Scientist: The target is the lysozyme inhibitor LprI-like N-terminal domain-containing protein from Acetobacter: MVTKAFALTLVATLLTLPAYAYAQHMNDPNTPCRGVGPESKFTHCLYNAAQNADTHLQQTFQNIQGKIHGSDLENFQKMEKMWVLYKNSFCDAEYALYDGGSGGPSAHFACLEALTRHHEDELKTAYGRYLD

The starting nanobody, numbered sequentially along its chain, is: EVQLLESGGGEVQPGGSLRLSCAASGFTFRSSQMSWYRQAPGKQREWVSTIIFNGSTEYAESVKGRFTISRDNAKNTLYLQMSSLRAEDTAVYYCAKLKLFGSVENEEDYDYWGQGTLVTVKP

This is the structural model for those sequences.
Amino acid sequence: MVTKAFALTLVATLLTLPAYAYAQHMNDPNTPCRGVGPESKFTHCLYNAAQNADTHLQQTFQNIQGKIHGSDLENFQKMEKMWVLYKNSFCDAEYALYDGGSGGPSAHFACLEALTRHHEDELKTAYGRYLD
Amino acid sequence: EVQLLESGGGEVQPGGSLRLSCAASGFTFRSSQMSWYRQAPGKQREWVSTIIFNGSTEYAESVKGRFTISRDNAKNTLYLQMSSLRAEDTAVYYCAKLKLFGSVENEEDYDYWGQGTLVTVKP
């Protein structure tokens, strides 16, 4: 009975995860609306998805805001103001890299959706004790 | 820096026409939802019309059939074509950018406002 001891010198560790080659948020596999029909329907689906993400974030923000006071409230409100500026600047910057491309508004809505969804997750992590 | 700059206001006779323009900069205009508002002397600002990113439009009942909102994404410009003007259309007209989540008739749901352009319909 020969179990070959695998004298595999493991060179297998150059299975790098693919460098994330998502040029834009709309190309991220986790982006909503994947597989939705013609581009106009895809763009409208992403518009709705970004609106839904913003609605959910606003509900989470308001729930937390109603439970905190004093300097914690001031810090929370300041953080949110800075985040809104960051999101808008980031998604405008990403969009500008591909200005005139076929992605158009769908690329912008996908960026807005993704950053908004991620921010809500961060709020739930940081402020979870104030959420019912 | 976001800027919204209205132009094209002036004096006009009843039944006349004007076209308002709003030059936009500092944000992604092509994906935006844009509105016109107006404020008559002594009154609160009221919603006139909205156009969303795909060209779909809505109008206040008082202006349906007389006003046409449009956009030129290549020029980052919003337009309002006003026809069959009446004395009650006399107001300062404002261009505004709607938040992604919001109601067109709620002023608090707008991110940015222009300075306004005056339209006067002479008696």

All structures and binding changes here are computed, not measured.

Would L to N at position 100 make the nanobody bind more weakly or more strongly?

Colleague: Probably neither; the predictions are roughly equal, so L100 stays. Leucine lies against target Y47, A50 and Q51, with a backbone hydrogen bond to Q51. Asparagine instead hydrogen-bonds to target N88 and touches L112, apparently an even trade.

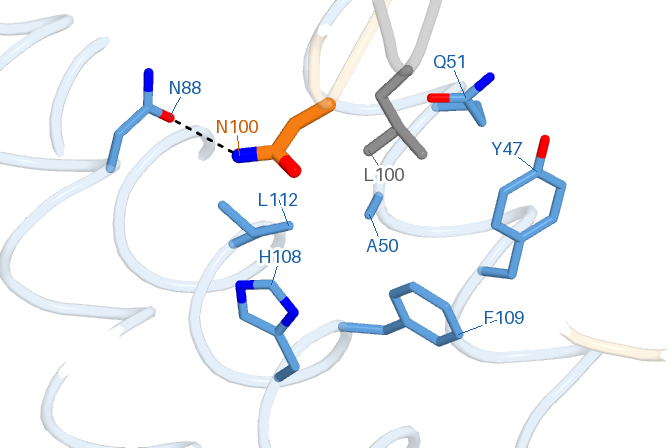
L to N at position 100, old side chain gray and new orange, with target residues including Y47, Q51 and N88 in blue. Throughout, dashed lines are the polar contacts of just the one model drawn; the discussion ignores those that don't recur across predictions.

Scientist: Would Q to L at position 33 bind less well than the working design?

Colleague: Yes, far less well, by prediction. Glutamine rests against target Y47, whereas the leucine variant has no reliable bound arrangement.

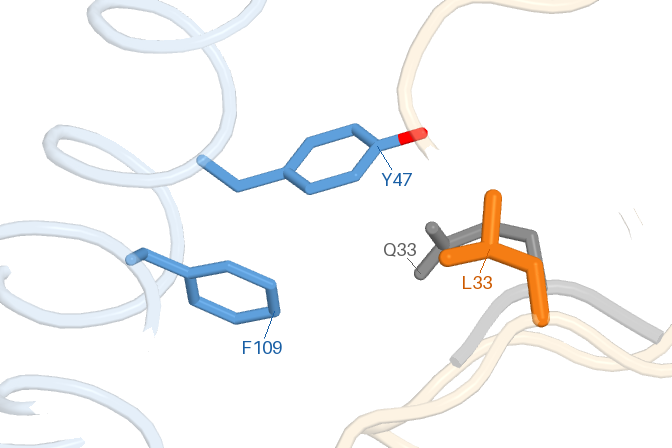
Q to L at position 33, with target Y47 and F109.

Scientist: Does Q to M at position 33 reduce the binder's hold?

Colleague: Yes, the modelled hold drops sharply, again without a dependable pose. Both replacements are hydrophobic, suggesting that glutamine's polar amide matters beside target Y47.

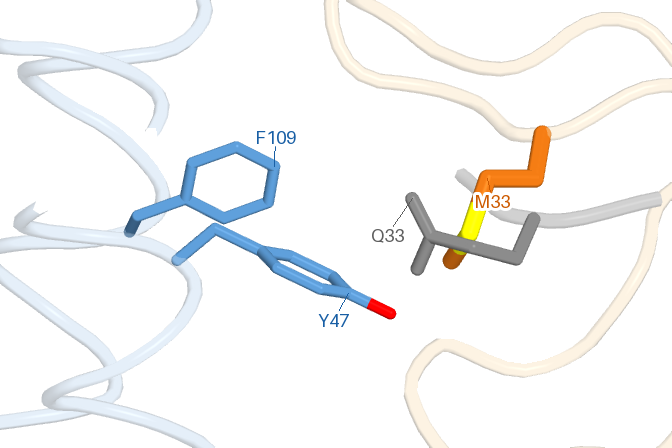
Q to M at position 33, with target Y47 and F109.

Scientist: Is binding worse or better with S to R at position 31?

Colleague: Much worse, as computed. Serine nestles among target P105, H108 and F109 and hydrogen-bonds to H108. The variant cannot be placed with confidence; arginine is probably too long for that space.

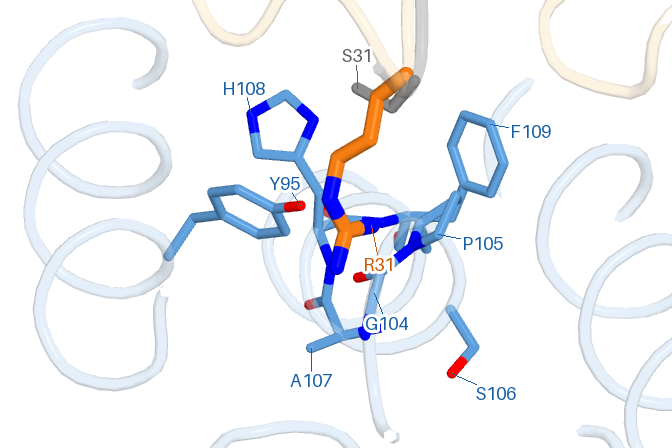
S to R at position 31, overlaid on the working design's pose, with target P105, H108 and F109.

Scientist: Does N to D at position 54 give a tighter or looser binder?

Colleague: Neither; predicted affinity is about level, so N54 stays. Asparagine only grazes target H44, while aspartate presses against it and forms a hydrogen bond. Changes elsewhere may offset that, including binder Q33 losing contact with target Y47.

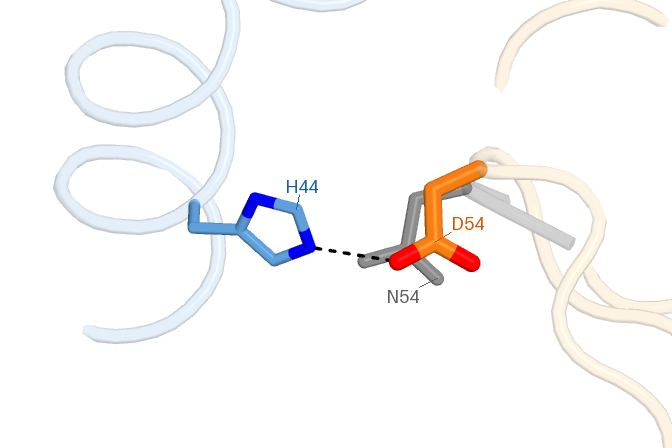
N to D at position 54, with target H44.

Scientist: Does S to F at position 31 lose affinity?

Colleague: Yes, a large loss is predicted, and no convincing complex emerges. Phenylalanine cannot supply serine's side-chain hydrogen bond to target H108, and its ring probably crowds the site.

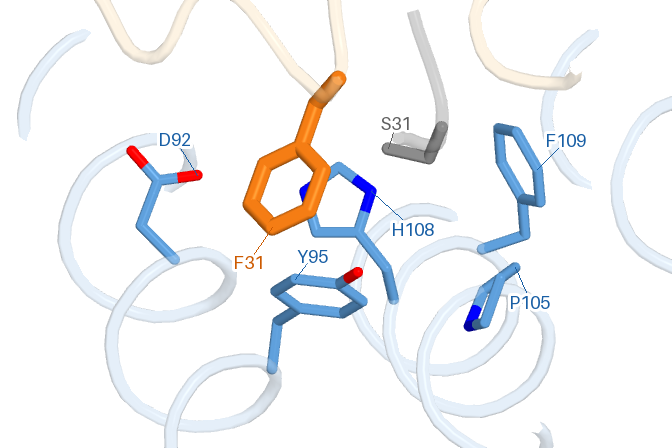
S to F at position 31, with target P105, H108 and F109.

Scientist: Would R to L at position 30 weaken or strengthen binding?

Colleague: It is expected to weaken it greatly. Arginine leans on target P105, and the leucine variant has no trustworthy pose. That single contact hardly explains the drop, though arginine's reach and polar tip may matter.

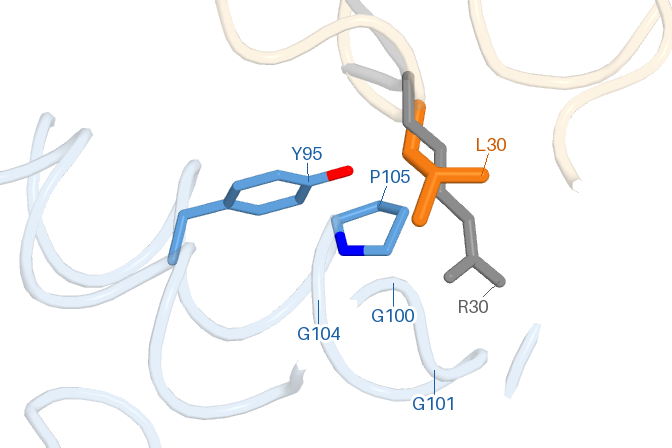
R to L at position 30, with target Y95, G100 and P105.

Scientist: Would N to T at position 54 bind less well?

Colleague: Yes, far less well in the model, with no settled placement. Asparagine's faint contact with target H44 doesn't account for that. Since aspartate is tolerated, the binder's loop may prefer their shared shape to threonine's branching near the backbone.

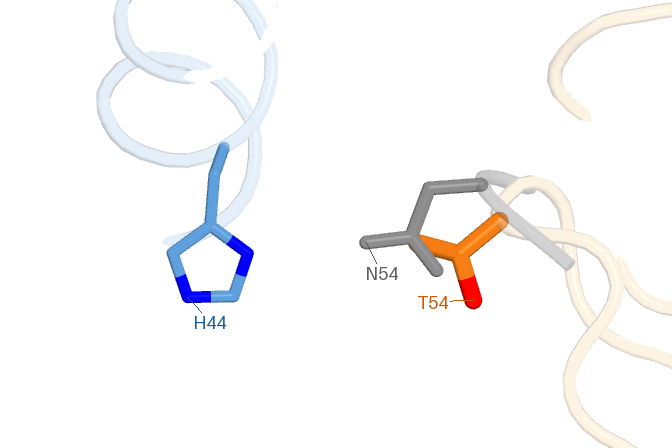
N to T at position 54, with target H44.

Scientist: Does F to D at position 53 reduce the hold?

Colleague: Yes, the predicted hold is greatly reduced. Phenylalanine spans target T43, H44, Y47 and F109. The variant's position is uncertain, but a small, charged side chain presumably suits this largely aromatic patch poorly.

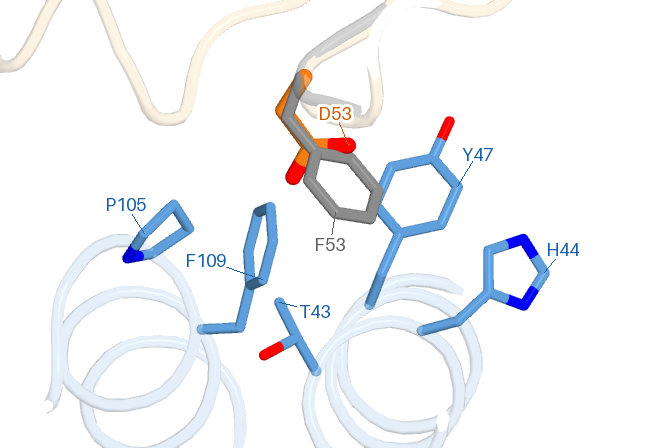
F to D at position 53, overlaid on the working design's pose, with target T43, H44, Y47 and F109.

Scientist: Is binding worse or better with N to H at position 54?

Colleague: The prediction is far worse, with no reliable pose to inspect. Histidine's ring may fit badly in the loop or beside target H44, consistent with a preference for asparagine's shape.

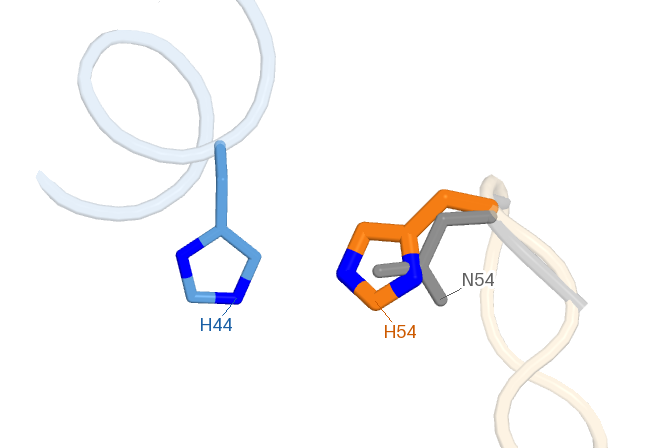
N to H at position 54, overlaid on the working design's pose, with target H44.

Scientist: Does I to N at position 52 make binding tighter or looser?

Colleague: Much looser, as modelled, and the bound arrangement is unresolved. Isoleucine only brushes target Y47, so direct contact explains little; its hydrophobic bulk may support neighboring binder residues. The working design is still the starting sequence.

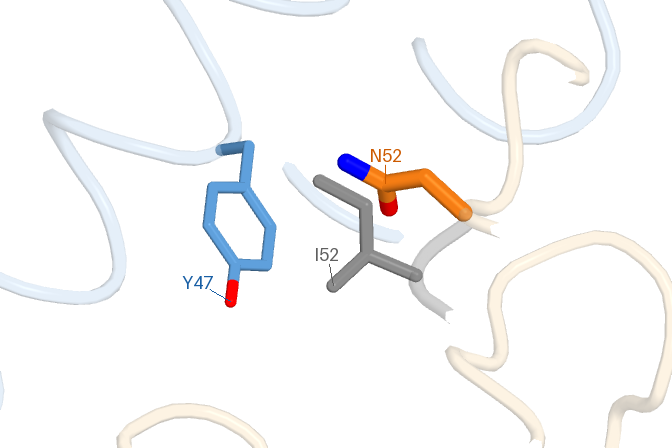
I to N at position 52, with target Y47.

Scientist: Does F to V at position 101 cost affinity?

Colleague: No, a large gain is predicted, and this becomes the working design. Phenylalanine lies against target D54 and T55, while valine meets Q51 and D54. A compact side chain probably fits this polar stretch of helix more easily than a bulky ring.

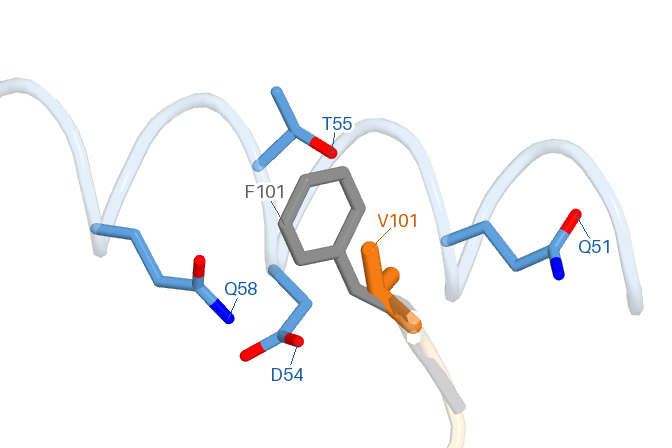
F to V at position 101, with target Q51, D54 and T55.

Scientist: Would F to Y at position 53 bind more weakly than that design, or more strongly?

Colleague: More strongly, by prediction, so the mutation is kept. Tyrosine preserves the ring's contacts with target T43, H44, Y47 and F109 and reaches P105. It also hydrogen-bonds to both the backbone and side chain of target H44, so the added hydroxyl likely explains the gain.

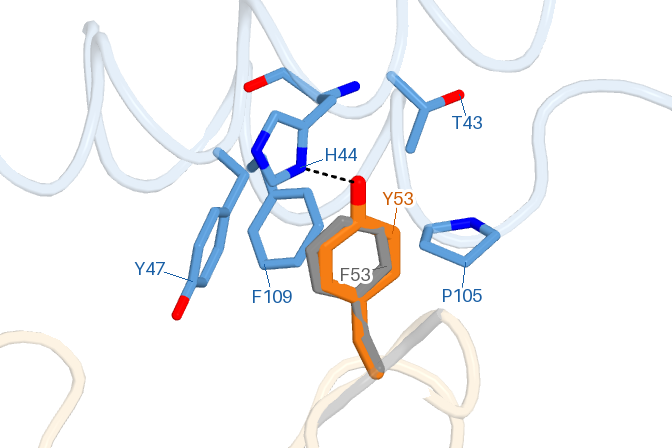
F to Y at position 53, with target T43, H44, Y47, P105 and F109.

Scientist: Would G to V at position 102 bind less well?

Colleague: Yes, computed binding is far poorer. Glycine has no consistent target contact, and valine merely skims target D54. The binder shifts, however: its R30 and Y53 lose target P105, and its L100 loses target A50. Glycine may allow a loop conformation that valine resists.

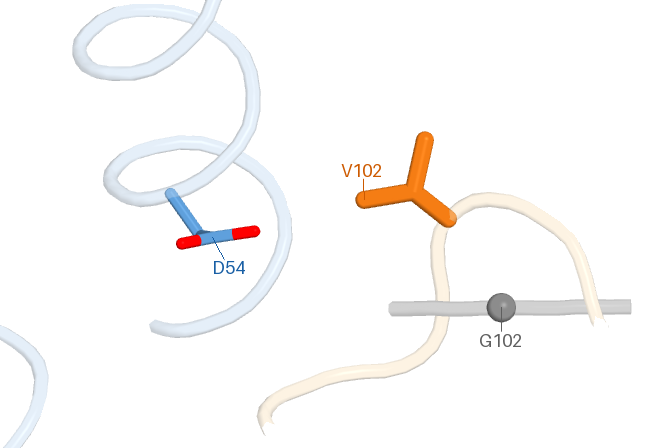
G to V at position 102, with target D54.

Scientist: Does S to T at position 31 loosen the hold?

Colleague: No, the predicted hold becomes firmer, and T31 joins the working design. Threonine keeps serine's contacts with target P105, H108 and F109, including the H108 hydrogen bond. Binder Y53 loses target P105, but binder R30 now lies against target Y95 and hydrogen-bonds to it and to the target's G100 backbone. The extra methyl may settle the loop in a way that helps R30.

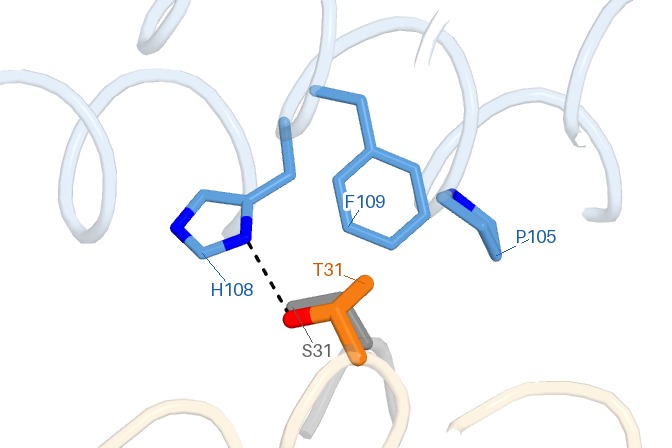
S to T at position 31, with target P105, H108 and F109.

Scientist: Is binding worse or better with T to Q at position 31?

Colleague: Far worse in the model, which finds no convincing pose. Glutamine can hydrogen-bond too, so polarity alone seems insufficient. Like arginine and phenylalanine in earlier rounds, it is probably too large to sit where threonine meets target H108.

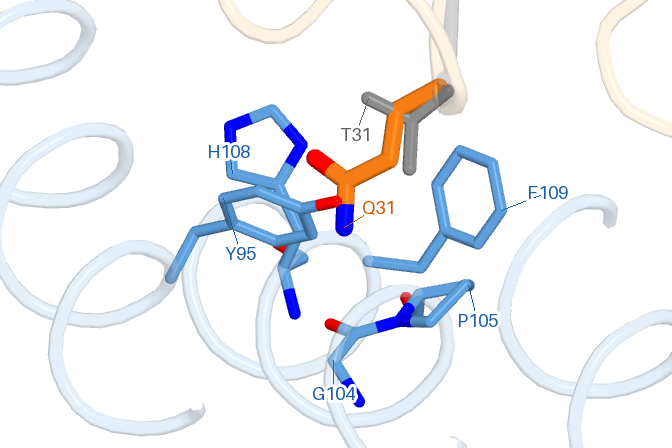
T to Q at position 31, overlaid on the working design's pose, with target P105, H108 and F109.

Scientist: Relative to the working design, is T to K at position 28 tighter or looser?

Colleague: Much looser, by prediction. Lysine still touches target Y95 and H108, but threonine's hydrogen bond to target D92 gives way to simple contact, with no salt bridge despite the opposite charges. Binder R30 also loses target Y95 and G100, suggesting that the longer side chain disturbs the loop.

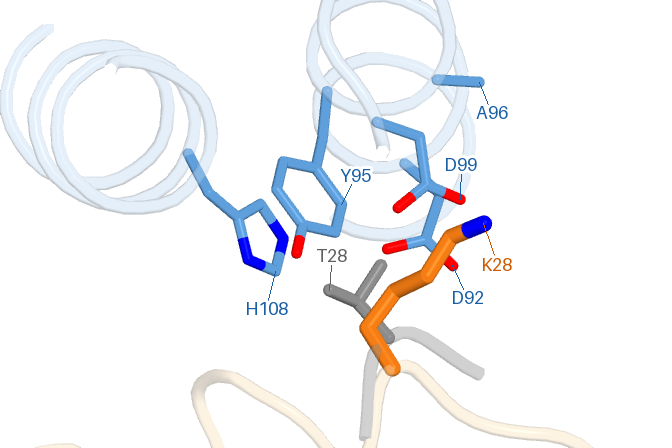
T to K at position 28, with target D92, Y95 and H108.

Scientist: Does L to D at position 100 lose affinity?

Colleague: Yes, predicted affinity falls steeply. The backbone hydrogen bond to target Q51 survives, but leucine's packing against Y47, A50 and Q51 disappears. Aspartate forms a salt bridge with target K87 yet sits near target D54, where repulsion is likely. Hydrogen bonds from binder R30 to target Y95 and binder Q33 to target Y47 also go.

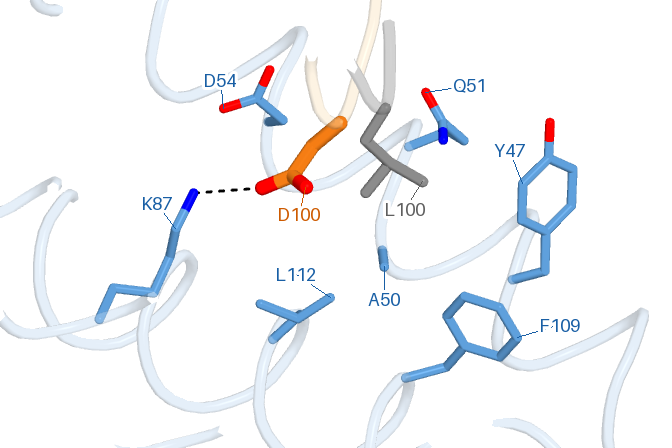
L to D at position 100, with target Y47, Q51, D54 and K87.

Scientist: Which variant ranks highest overall?

Colleague: The one combining V101, Y53 and T31, predicted to bind far better than the start through a confidently modelled interface: EVQLLESGGGEVQPGGSLRLSCAASGFTFRTSQMSWYRQAPGKQREWVSTIIYNGSTEYAESVKGRFTISRDNAKNTLYLQMSSLRAEDTAVYYCAKLKLVGSVENEEDYDYWGQGTLVTVKP

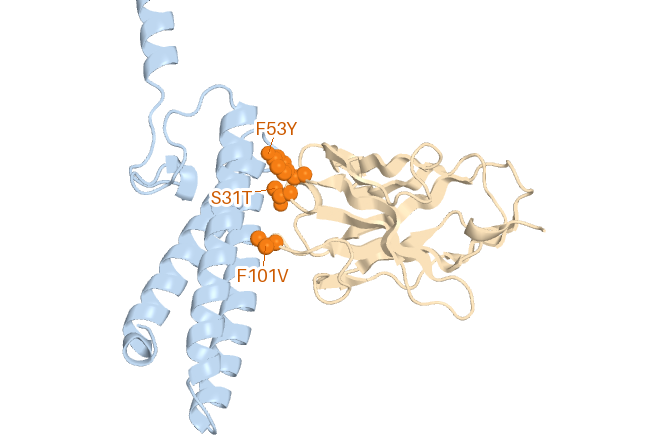
The final complex, target pale blue and binder pale orange, with side chains that differ from the start as orange spheres.

Scientist: What does this target want from a binder?

Colleague: The predictions favor close packing around its aromatic residues, reinforced by hydrogen bonds. In the binder's CDR1, that means short hydroxyl side chains: T28 beside target D92 and T31 beside target H108. Long, polar R30 reaches target Y95 and the target's G100 and G101 backbone, while binder Q33 hydrogen-bonds to target Y47.

In CDR2, they favor hydrophobic I52 against target Y47, tyrosine at 53 to cover the aromatic patch and bond to target H44, and asparagine or aspartate at 54. In CDR3, they favor leucine at 100, though asparagine is tolerated in the starting design, then compact valine at 101 and glycine at 102.

They argue against large side chains at binder position 31, lysine at 28, hydrophobic replacements at 30 or 33, and negative charge at 53 or 100.